Researcher: The target is a DUF4406 domain-containing protein from Corynebacterium: MTQIAMYLAGPMTGIPEYNYPTFHAAANKFRAAGYTVLSPAEDEYESQLTAPLPENAEHKYDHYLRLGIEKLLKADAVHMLQGWQSSAGATLEHDIAQKLRLAITYEEPPAS

The starting binder is a nanobody, numbered sequentially along its chain: EVQLVESGGGLVQAGGSLRLSCVASGIITDDSILAWYRQPPGNERDWVATIERSFTQYADSVKGRFTVSRDNAKNTLYLQMNSLEPEDTATYYCWDLNRDIWGQGTLVTVSS

Predicted complex (target, then binder):
Amino acid sequence: MTQIAMYLAGPMTGIPEYNYPTFHAAANKFRAAGYTVLSPAEDEYESQLTAPLPENAEHKYDHYLRLGIEKLLKADAVHMLQGWQSSAGATLEHDIAQKLRLAITYEEPPAS
Amino acid sequence: EVQLVESGGGLVQAGGSLRLSCVASGIITDDSILAWYRQPPGNERDWVATIERSFTQYADSVKGRFTVSRDNAKNTLYLQMNSLEPEDTATYYCWDLNRDIWGQGTLVTVSS
């Protein structure tokens, strides 16, 4: 069975708990709707954050961005979480998703 | 507030067909992610199908028998159910994932 893979993109740095609760809630919702979900906030990603950095650690940002792009390349669709416009990583992933013609959807604002 | 209203449920013999409708009081666009769920008597809700701009997905138990579709001009989500089985008996709900809202449900009873 081939499920549609969805990558979650959004701000993490500077938000309490790296915004993990928001990513987990979105992942649960989309898994419940039949998606395979790729999330930078899952246990494997969290473990990577605590692992020793590769040689040339001065490029930490490049390392984590590369990991996110790897997940994005496996995805069929991308869901942009609120606040993504203020995140350099999420904004770049959005640009990549547009160039690859992936399906892009957006979290609705909570107000209304 | 946006509301979802399902209709089209009823009693049908095994092997029969029904078409369910879910009308939204707000606007449905190509960016909407919409799903059908069902709750068999005495059991938990089960995912049935999801539709978004680029993809449709189905639970294994309904593939080949059910078809999800939508008419954005009418703000309506559809579920065409063919080759119905007694195990399809359930209250069917529609779900707008972007707004995280649910309809009230429509009962489908499939008799042998």
């Amino acid at each position: 069975m081939t499920q549609i893979a969805m990558y979650l993109a959004g701000p993490m740095t500077g938000i309490p708990e790296y915004n993990y609760p928001t990513f987990h809630a979105a992942a649960n919702k989309f898994r419940a709707a039949g998606y395979t979900v790729l999330s930078p906030a899952e246990d494997e990603y969290e473990s990577q954050l605590t692992a020793p950095l590769p040689e040339n650690a001065e490029h930490k940002y490049d390392h984590y961005l590369r990991l996110g792009i790897e997940k994005l390349l496996k995805a069929d669709a991308v869901h942009m979480l609120q606040g993504w416009q203020s995140s350099a990583g999420a904004t770049l992933e959005h640009d990549i998703a547009q160039k690859l013609r992936l399906a892009i959807t957006y979290e609705e604002p909570p107000a209304s | 507030e946006v509301q979802l209203v399902e209709s089209g449920g009823g009693l049908v013999q095994a092997g029969g067909s029904l078409r369910l409708s879910c009308v939204a009081s707000g606007i449905i666009t190509d960016d909407s992610i919409l799903a059908w769920y069902r709750q068999p008597p005495g059991n938990e809700r089960d995912w049935v199908a999801t539709i978004e701009r680029s993809f449709t997905q189905y639970a294994d138990s309904v593939k080949g028998r059910f078809t999800v579709s939508r008419d954005n001009a009418k703000n309506t989500l559809y579920l065409q159910m063919n080759s119905l089985e007694p195990e399809d008996t359930a209250t069917y709900y529609c779900w707008d994932l972007n707004r995280d809202i649910w309809g009230q449900g429509t009962l489908v009873t499939v008799s042998s």

Where do they meet?

Modeller: The target offers a helical patch around Lys29, Phe30, Ala32 and Ala33, the adjoining Gly34 and Tyr35, Ile4 near the N-terminus, and a strand from Ala103 to Tyr106. All three binder CDRs take part, along with framework residues Tyr37 and Trp47. Every complex here is a model, and every binding outcome a prediction.

Researcher: How does the binder fare with Thr50Tyr/Leu97Asp, in CDR2 and CDR3?

Modeller: It ranks far worse, with no reliable pose. Originally, Thr50 hydrogen-bonds to the backbone of target Ala33, while Leu97 rests against target Lys29 and Phe30. Added bulk at one position or charge at the other could be responsible.

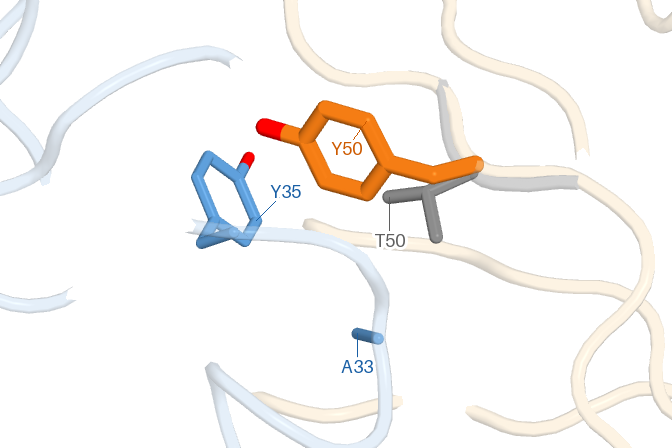
Thr50Tyr overlaid on the earlier pose near Ala33 and Tyr35, with the old side chain gray, the new orange and target residues blue. In every panel, a dashed line is a polar contact in that particular model; the text follows the consensus of the predictions, so the two can differ.

Researcher: And Thr50Val alone?

Modeller: The calculation strongly disfavors it, and the pose is uncertain. Valine keeps threonine's shape without its hydroxyl, so losing the bond to target Ala33 may matter in this setting.

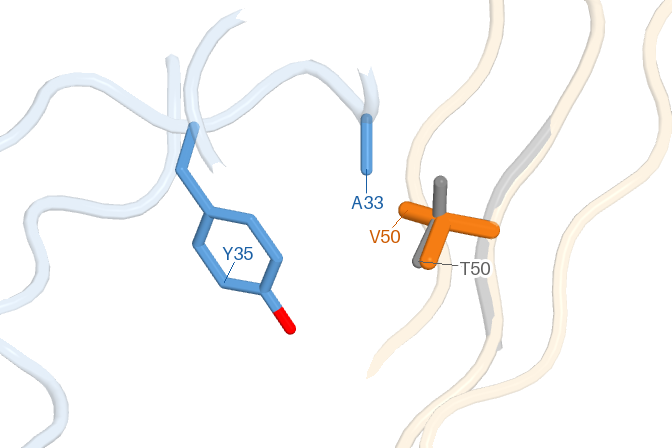
Thr50Val overlaid on the earlier pose near target Ala33 and Tyr35.

Researcher: What about Leu97Gly/Arg99Ser in CDR3?

Modeller: Predicted binding is much weaker, with no dependable placement. Glycine removes the side chain covering target Phe30, whereas Arg99 only grazes target Glu108. That suggests position 97, though the substitutions aren't separated.

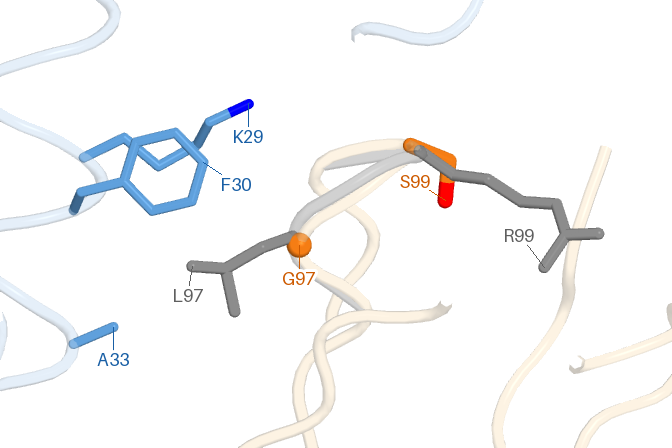
Leu97Gly/Arg99Ser overlaid on the earlier pose near target Lys29, Phe30 and Ala33.

Researcher: Gln57Trp, in CDR2?

Modeller: It is computed to be very unfavorable, and the pose is unresolved. Gln57 lies against target Ile4 and hydrogen-bonds to its backbone. A large, rigid ring may fit poorly there.

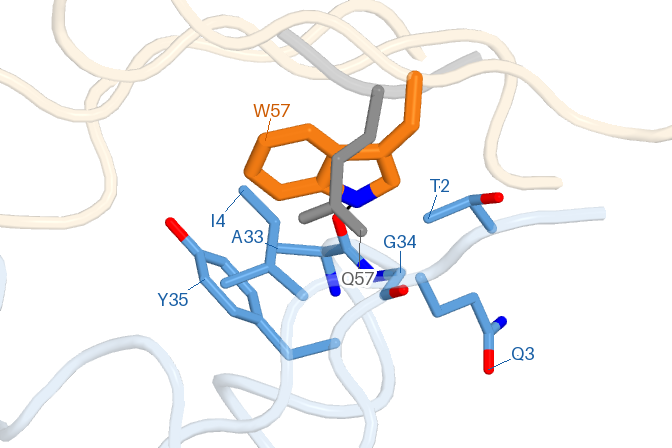
Gln57Trp near target Gln3, Ile4, Gly34 and Tyr35.

Researcher: Glu52Met/Gln57Phe, both in CDR2?

Modeller: This mutant ranks far worse and has no trustworthy pose. It removes the polar groups that bond to target Tyr35 and Ile4, respectively, and adds a ring at 57. Either substitution could be responsible.

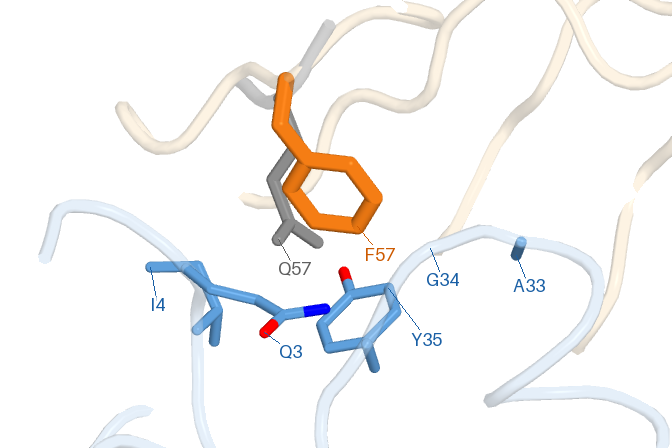
Gln57Phe near target Gln3, Ile4, Gly34 and Tyr35.

Researcher: What does Leu97Glu do?

Modeller: It is strongly disfavored, leaving the placement uncertain. Although target Lys29 offers an opposite charge, leucine also covers target Phe30, and that hydrophobic surface probably suits a carboxylate poorly.

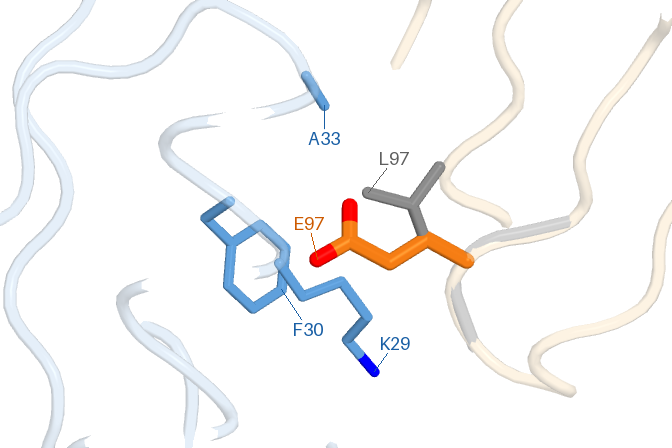
Leu97Glu overlaid on the earlier pose near target Lys29, Phe30 and Ala33.

Researcher: Arg99Tyr?

Modeller: The ranking hardly moves. Both side chains merely brush target Glu108. Binder Ile33 loses contact with target Thr105, and Leu97 its backbone bond to target Lys29, at no apparent cost.

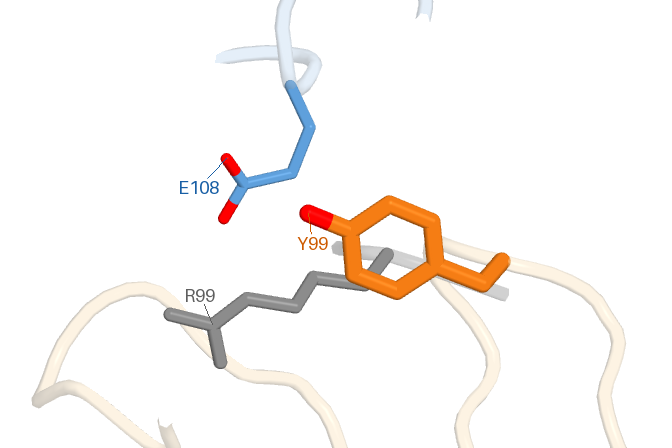
Arg99Tyr near target Glu108.

Researcher: Leu97Val/Asn98Thr, in CDR3?

Modeller: Predicted binding is much stronger, and this becomes the working design. Val97 keeps leucine's backbone bond to target Lys29 and its packing on Lys29 and Phe30, and adds Ala33. Position 98 touches the target only lightly, and binder Lys63 leaves target Met1. Compact, beta-branched residues may seat the loop better, but neither earns the credit alone.

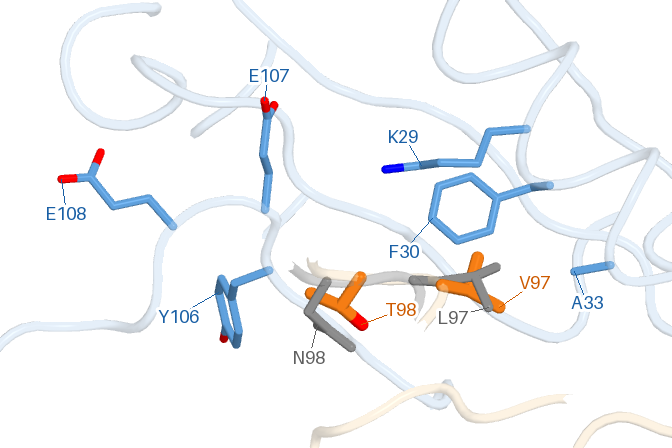
Leu97Val/Asn98Thr near target Lys29, Phe30, Ala33 and Tyr106.

Researcher: Gln57Arg/Tyr58Arg, in CDR2?

Modeller: The pair ranks far below the working design. Arg57 still touches target Ile4, but its hydrogen bond shifts to the Gly34 backbone. Arg58 skims target Met1, where tyrosine had no steady contact, and binder Phe55 leaves target Asp76. These shifts don't clearly explain so large a drop.

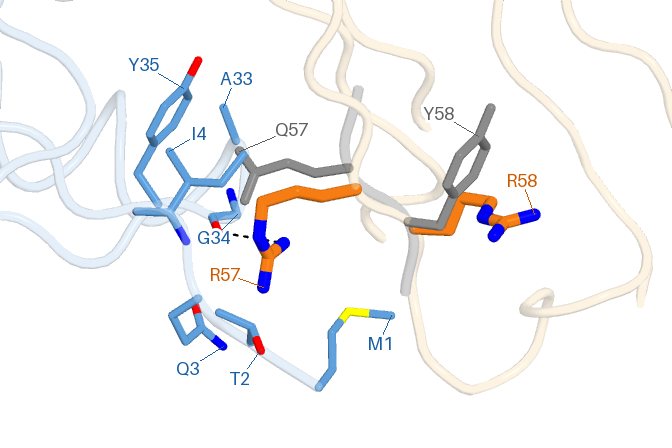
Gln57Arg/Tyr58Arg near target Met1, Ile4 and Gly34.

Researcher: Phe55Met, also in CDR2?

Modeller: The calculation favors it, so it joins the working design. Phenylalanine touches target Ile4, Asp76 and Ala103; methionine keeps only Ile4. However, binder Thr50 gains target Tyr35, and binder Glu52 and Arg53 gain target Ala103, while binder Asp100 loosens from target Lys29. A flexible side chain may let its neighbors settle closer.

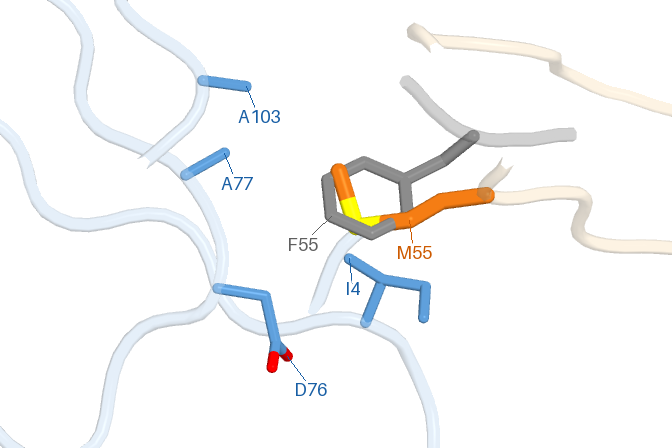
Phe55Met near target Ile4, Asp76 and Ala103.

Researcher: How about Gln57Met?

Modeller: Predicted binding is about the same, so Gln57 stays. Methionine gives up the bond to target Ile4 but lies along Gln3, Ile4, Gly34 and Tyr35, while binder Thr50 loses packing on target Ala33. Broader contact apparently compensates, making that bond replaceable.

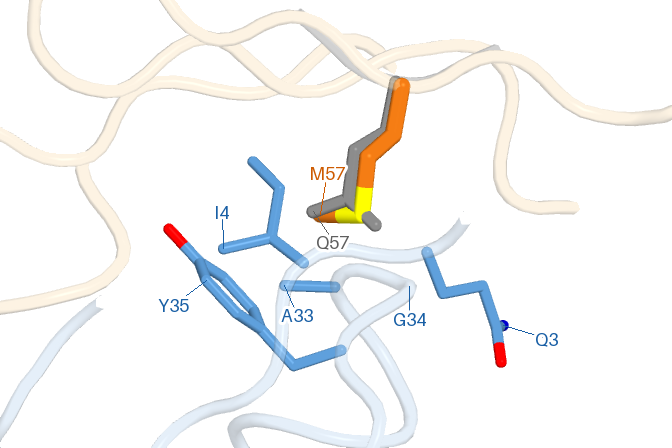
Gln57Met near target Gln3, Ile4, Gly34 and Tyr35.

Researcher: Asp31Gly, in CDR1?

Modeller: The calculation is indifferent. Aspartate only grazes target Ala103, Ile104 and Thr105, and glycine just Thr105, so there seems little to lose.

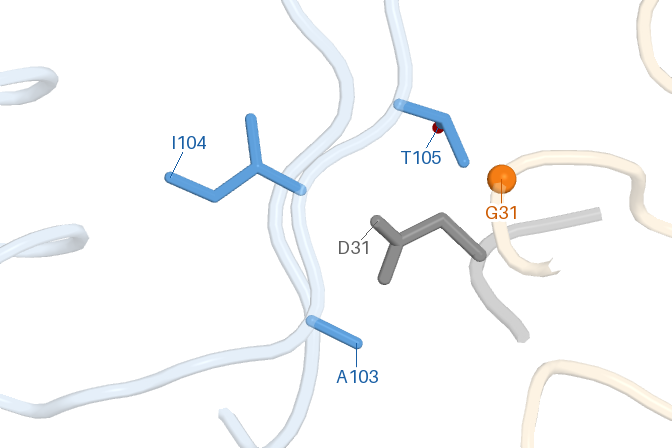
Asp31Gly near target Ala103, Ile104 and Thr105.

Researcher: Thr50Asn/Thr98Gln?

Modeller: That is computed to be highly unfavorable, with no reliable pose. In the working design, Thr50 fits against target Ala33 and Tyr35, and the Thr98 backbone bonds to target Lys29. Both replacements are polar but lack beta-branching, so shape may matter at either position.

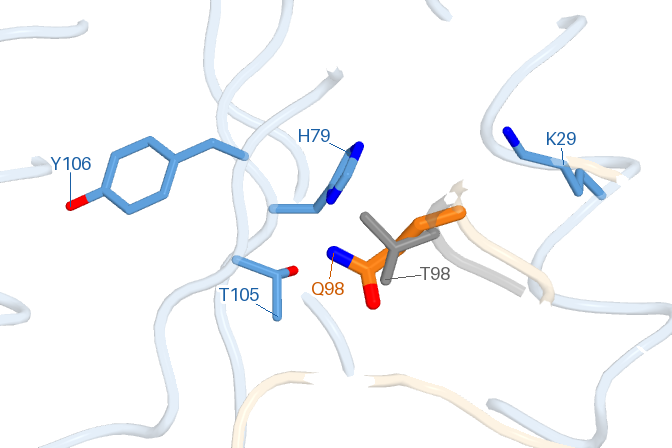
Thr98Gln near target Lys29, Thr105 and Tyr106.

Researcher: Thr50Val/Gln57Lys?

Modeller: It ranks about level and isn't carried forward. Val50 loses target Ala33 but keeps Tyr35. Lys57 stays against target Ile4 and bonds to the Gly34 backbone instead, while binder Met55 reaches target Asp76. So the hydroxyl at 50 is dispensable here, unlike in the starting design; lysine or the intervening substitutions may compensate.

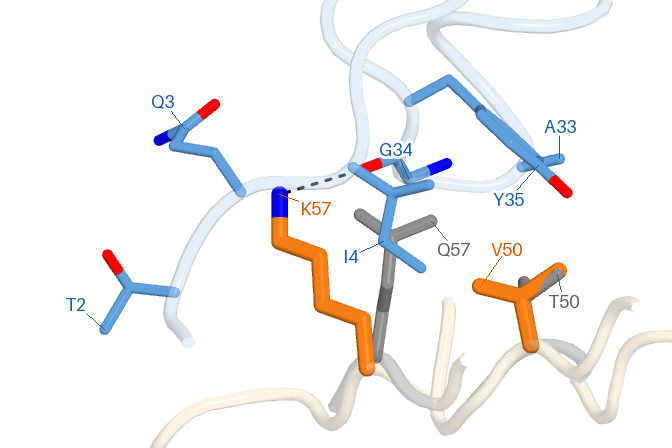
Thr50Val/Gln57Lys near target Ile4, Ala33, Gly34 and Tyr35.

Researcher: Asp100Gly, in CDR3?

Modeller: Predicted binding is far weaker, and the pose becomes doubtful. Aspartate's slight contact with target Lys29 hardly explains that. Glycine might loosen the loop or remove a useful charge attraction.

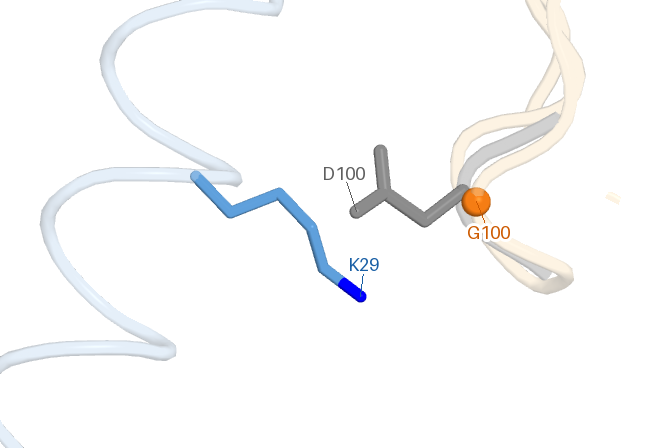
Asp100Gly overlaid on the earlier pose near target Lys29.

Researcher: And Asp100Glu?

Modeller: The ranking is essentially unchanged. The longer acid forms a salt bridge with target Lys29, and binder Thr98 gains target Phe30 and Thr105. But binder Val97 and Thr98 both lose their backbone bonds to that lysine, plausibly canceling the gain.

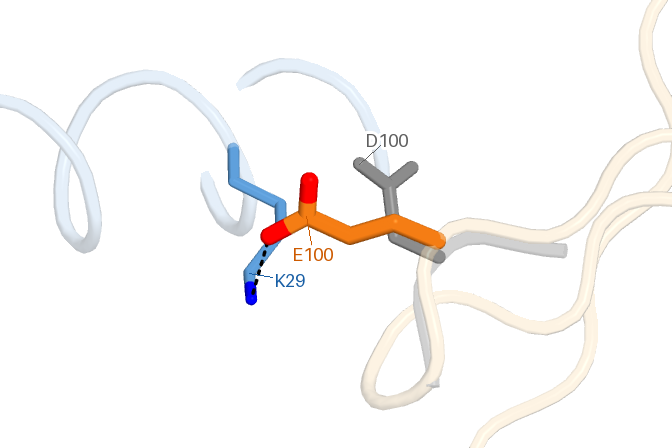
Asp100Glu near target Lys29.

Researcher: Asp31Asn?

Modeller: It ranks better and enters the working design. Where aspartate made glancing contacts, asparagine lies against target Thr105 and Tyr106 and hydrogen-bonds to the Tyr106 backbone. A neutral amide, able to donate as well as accept, probably suits this strand better. Binder Asp100 also regains target Lys29, while binder Glu52 leaves target Ala103.

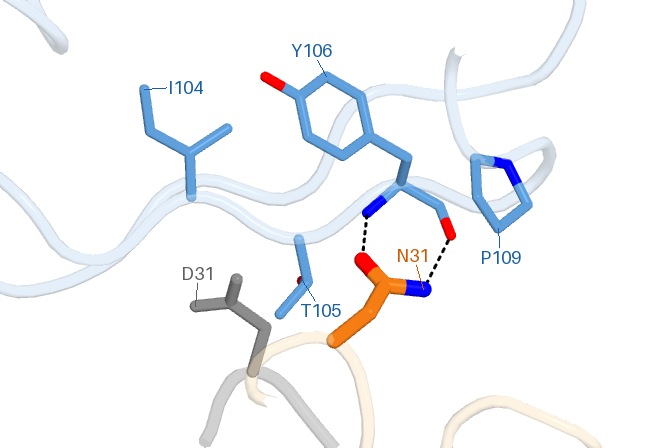
Asp31Asn near target Thr105 and Tyr106, with the old binder overlaid on the new pose.

Researcher: Thr50Ile?

Modeller: The calculation disfavors it heavily. Isoleucine still touches target Ala33 and Tyr35 but loses the hydrogen bond to Ala33. Binder Thr98 loses its bond to target Lys29, though binder Gln57 gains target Gln3. Since valine is tolerated in one setting, extra bulk may compound the missing hydroxyl.

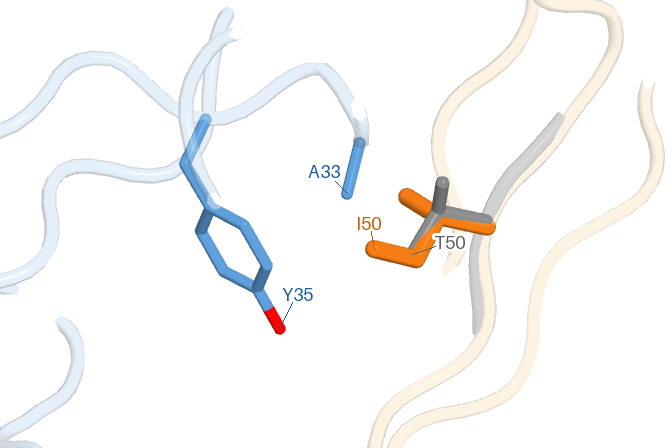
Thr50Ile near target Ala33 and Tyr35.

Researcher: Arg53Leu, in CDR2?

Modeller: Predicted binding barely changes, so Arg53 stays. Leucine rests on target Ala103, where arginine now only skims Ala103 and Ile104. That small hydrophobic contact seems to add little.

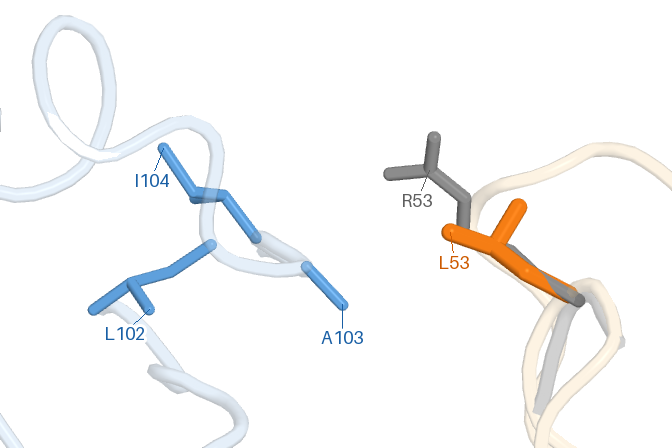
Arg53Leu near target Leu102, Ala103 and Ile104.

Researcher: Which design ranks best overall?

Modeller: The one carrying Asp31Asn/Phe55Met/Leu97Val/Asn98Thr, which ranks far above the start and has a confidently predicted interface: EVQLVESGGGLVQAGGSLRLSCVASGIITDNSILAWYRQPPGNERDWVATIERSMTQYADSVKGRFTVSRDNAKNTLYLQMNSLEPEDTATYYCWDVTRDIWGQGTLVTVSS

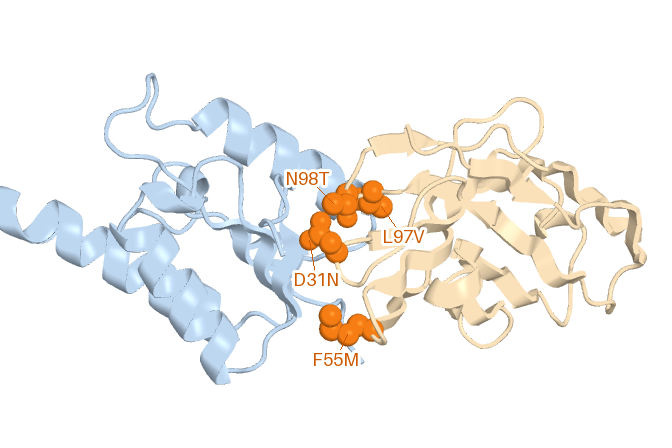
The final complex, with the target pale blue, the binder pale orange and side chains that differ from the start as orange spheres.

Researcher: What does this target want from a binder?

Modeller: The predictions favor close cover of its helical patch, with hydrogen bonds to exposed backbone. Binder Tyr37 and Trp47 bond to target Ala32 and Ala33, while binder Trp95 and Ile33 add hydrophobic packing and Glu52 bonds to target Tyr35. None of these five is varied alone.

In CDR3, the predictions favor compact Val97 paired with Thr98, both reaching target Lys29 through their backbones, and an acid at 100. In CDR2, they favor small, hydroxyl-bearing Thr50, flexible Met55, and a slender side chain such as glutamine or methionine at 57, beside target Ile4. In CDR1, they favor a neutral amide at 31, facing the target's Tyr106 backbone. Binder positions 53 and 99 tolerate the replacements tried.

The binder changes to avoid, by these predictions, are anything bulkier than threonine at 50, aromatic rings at 57, arginines at 57 and 58 together, an acid at 97 and glycine at 100.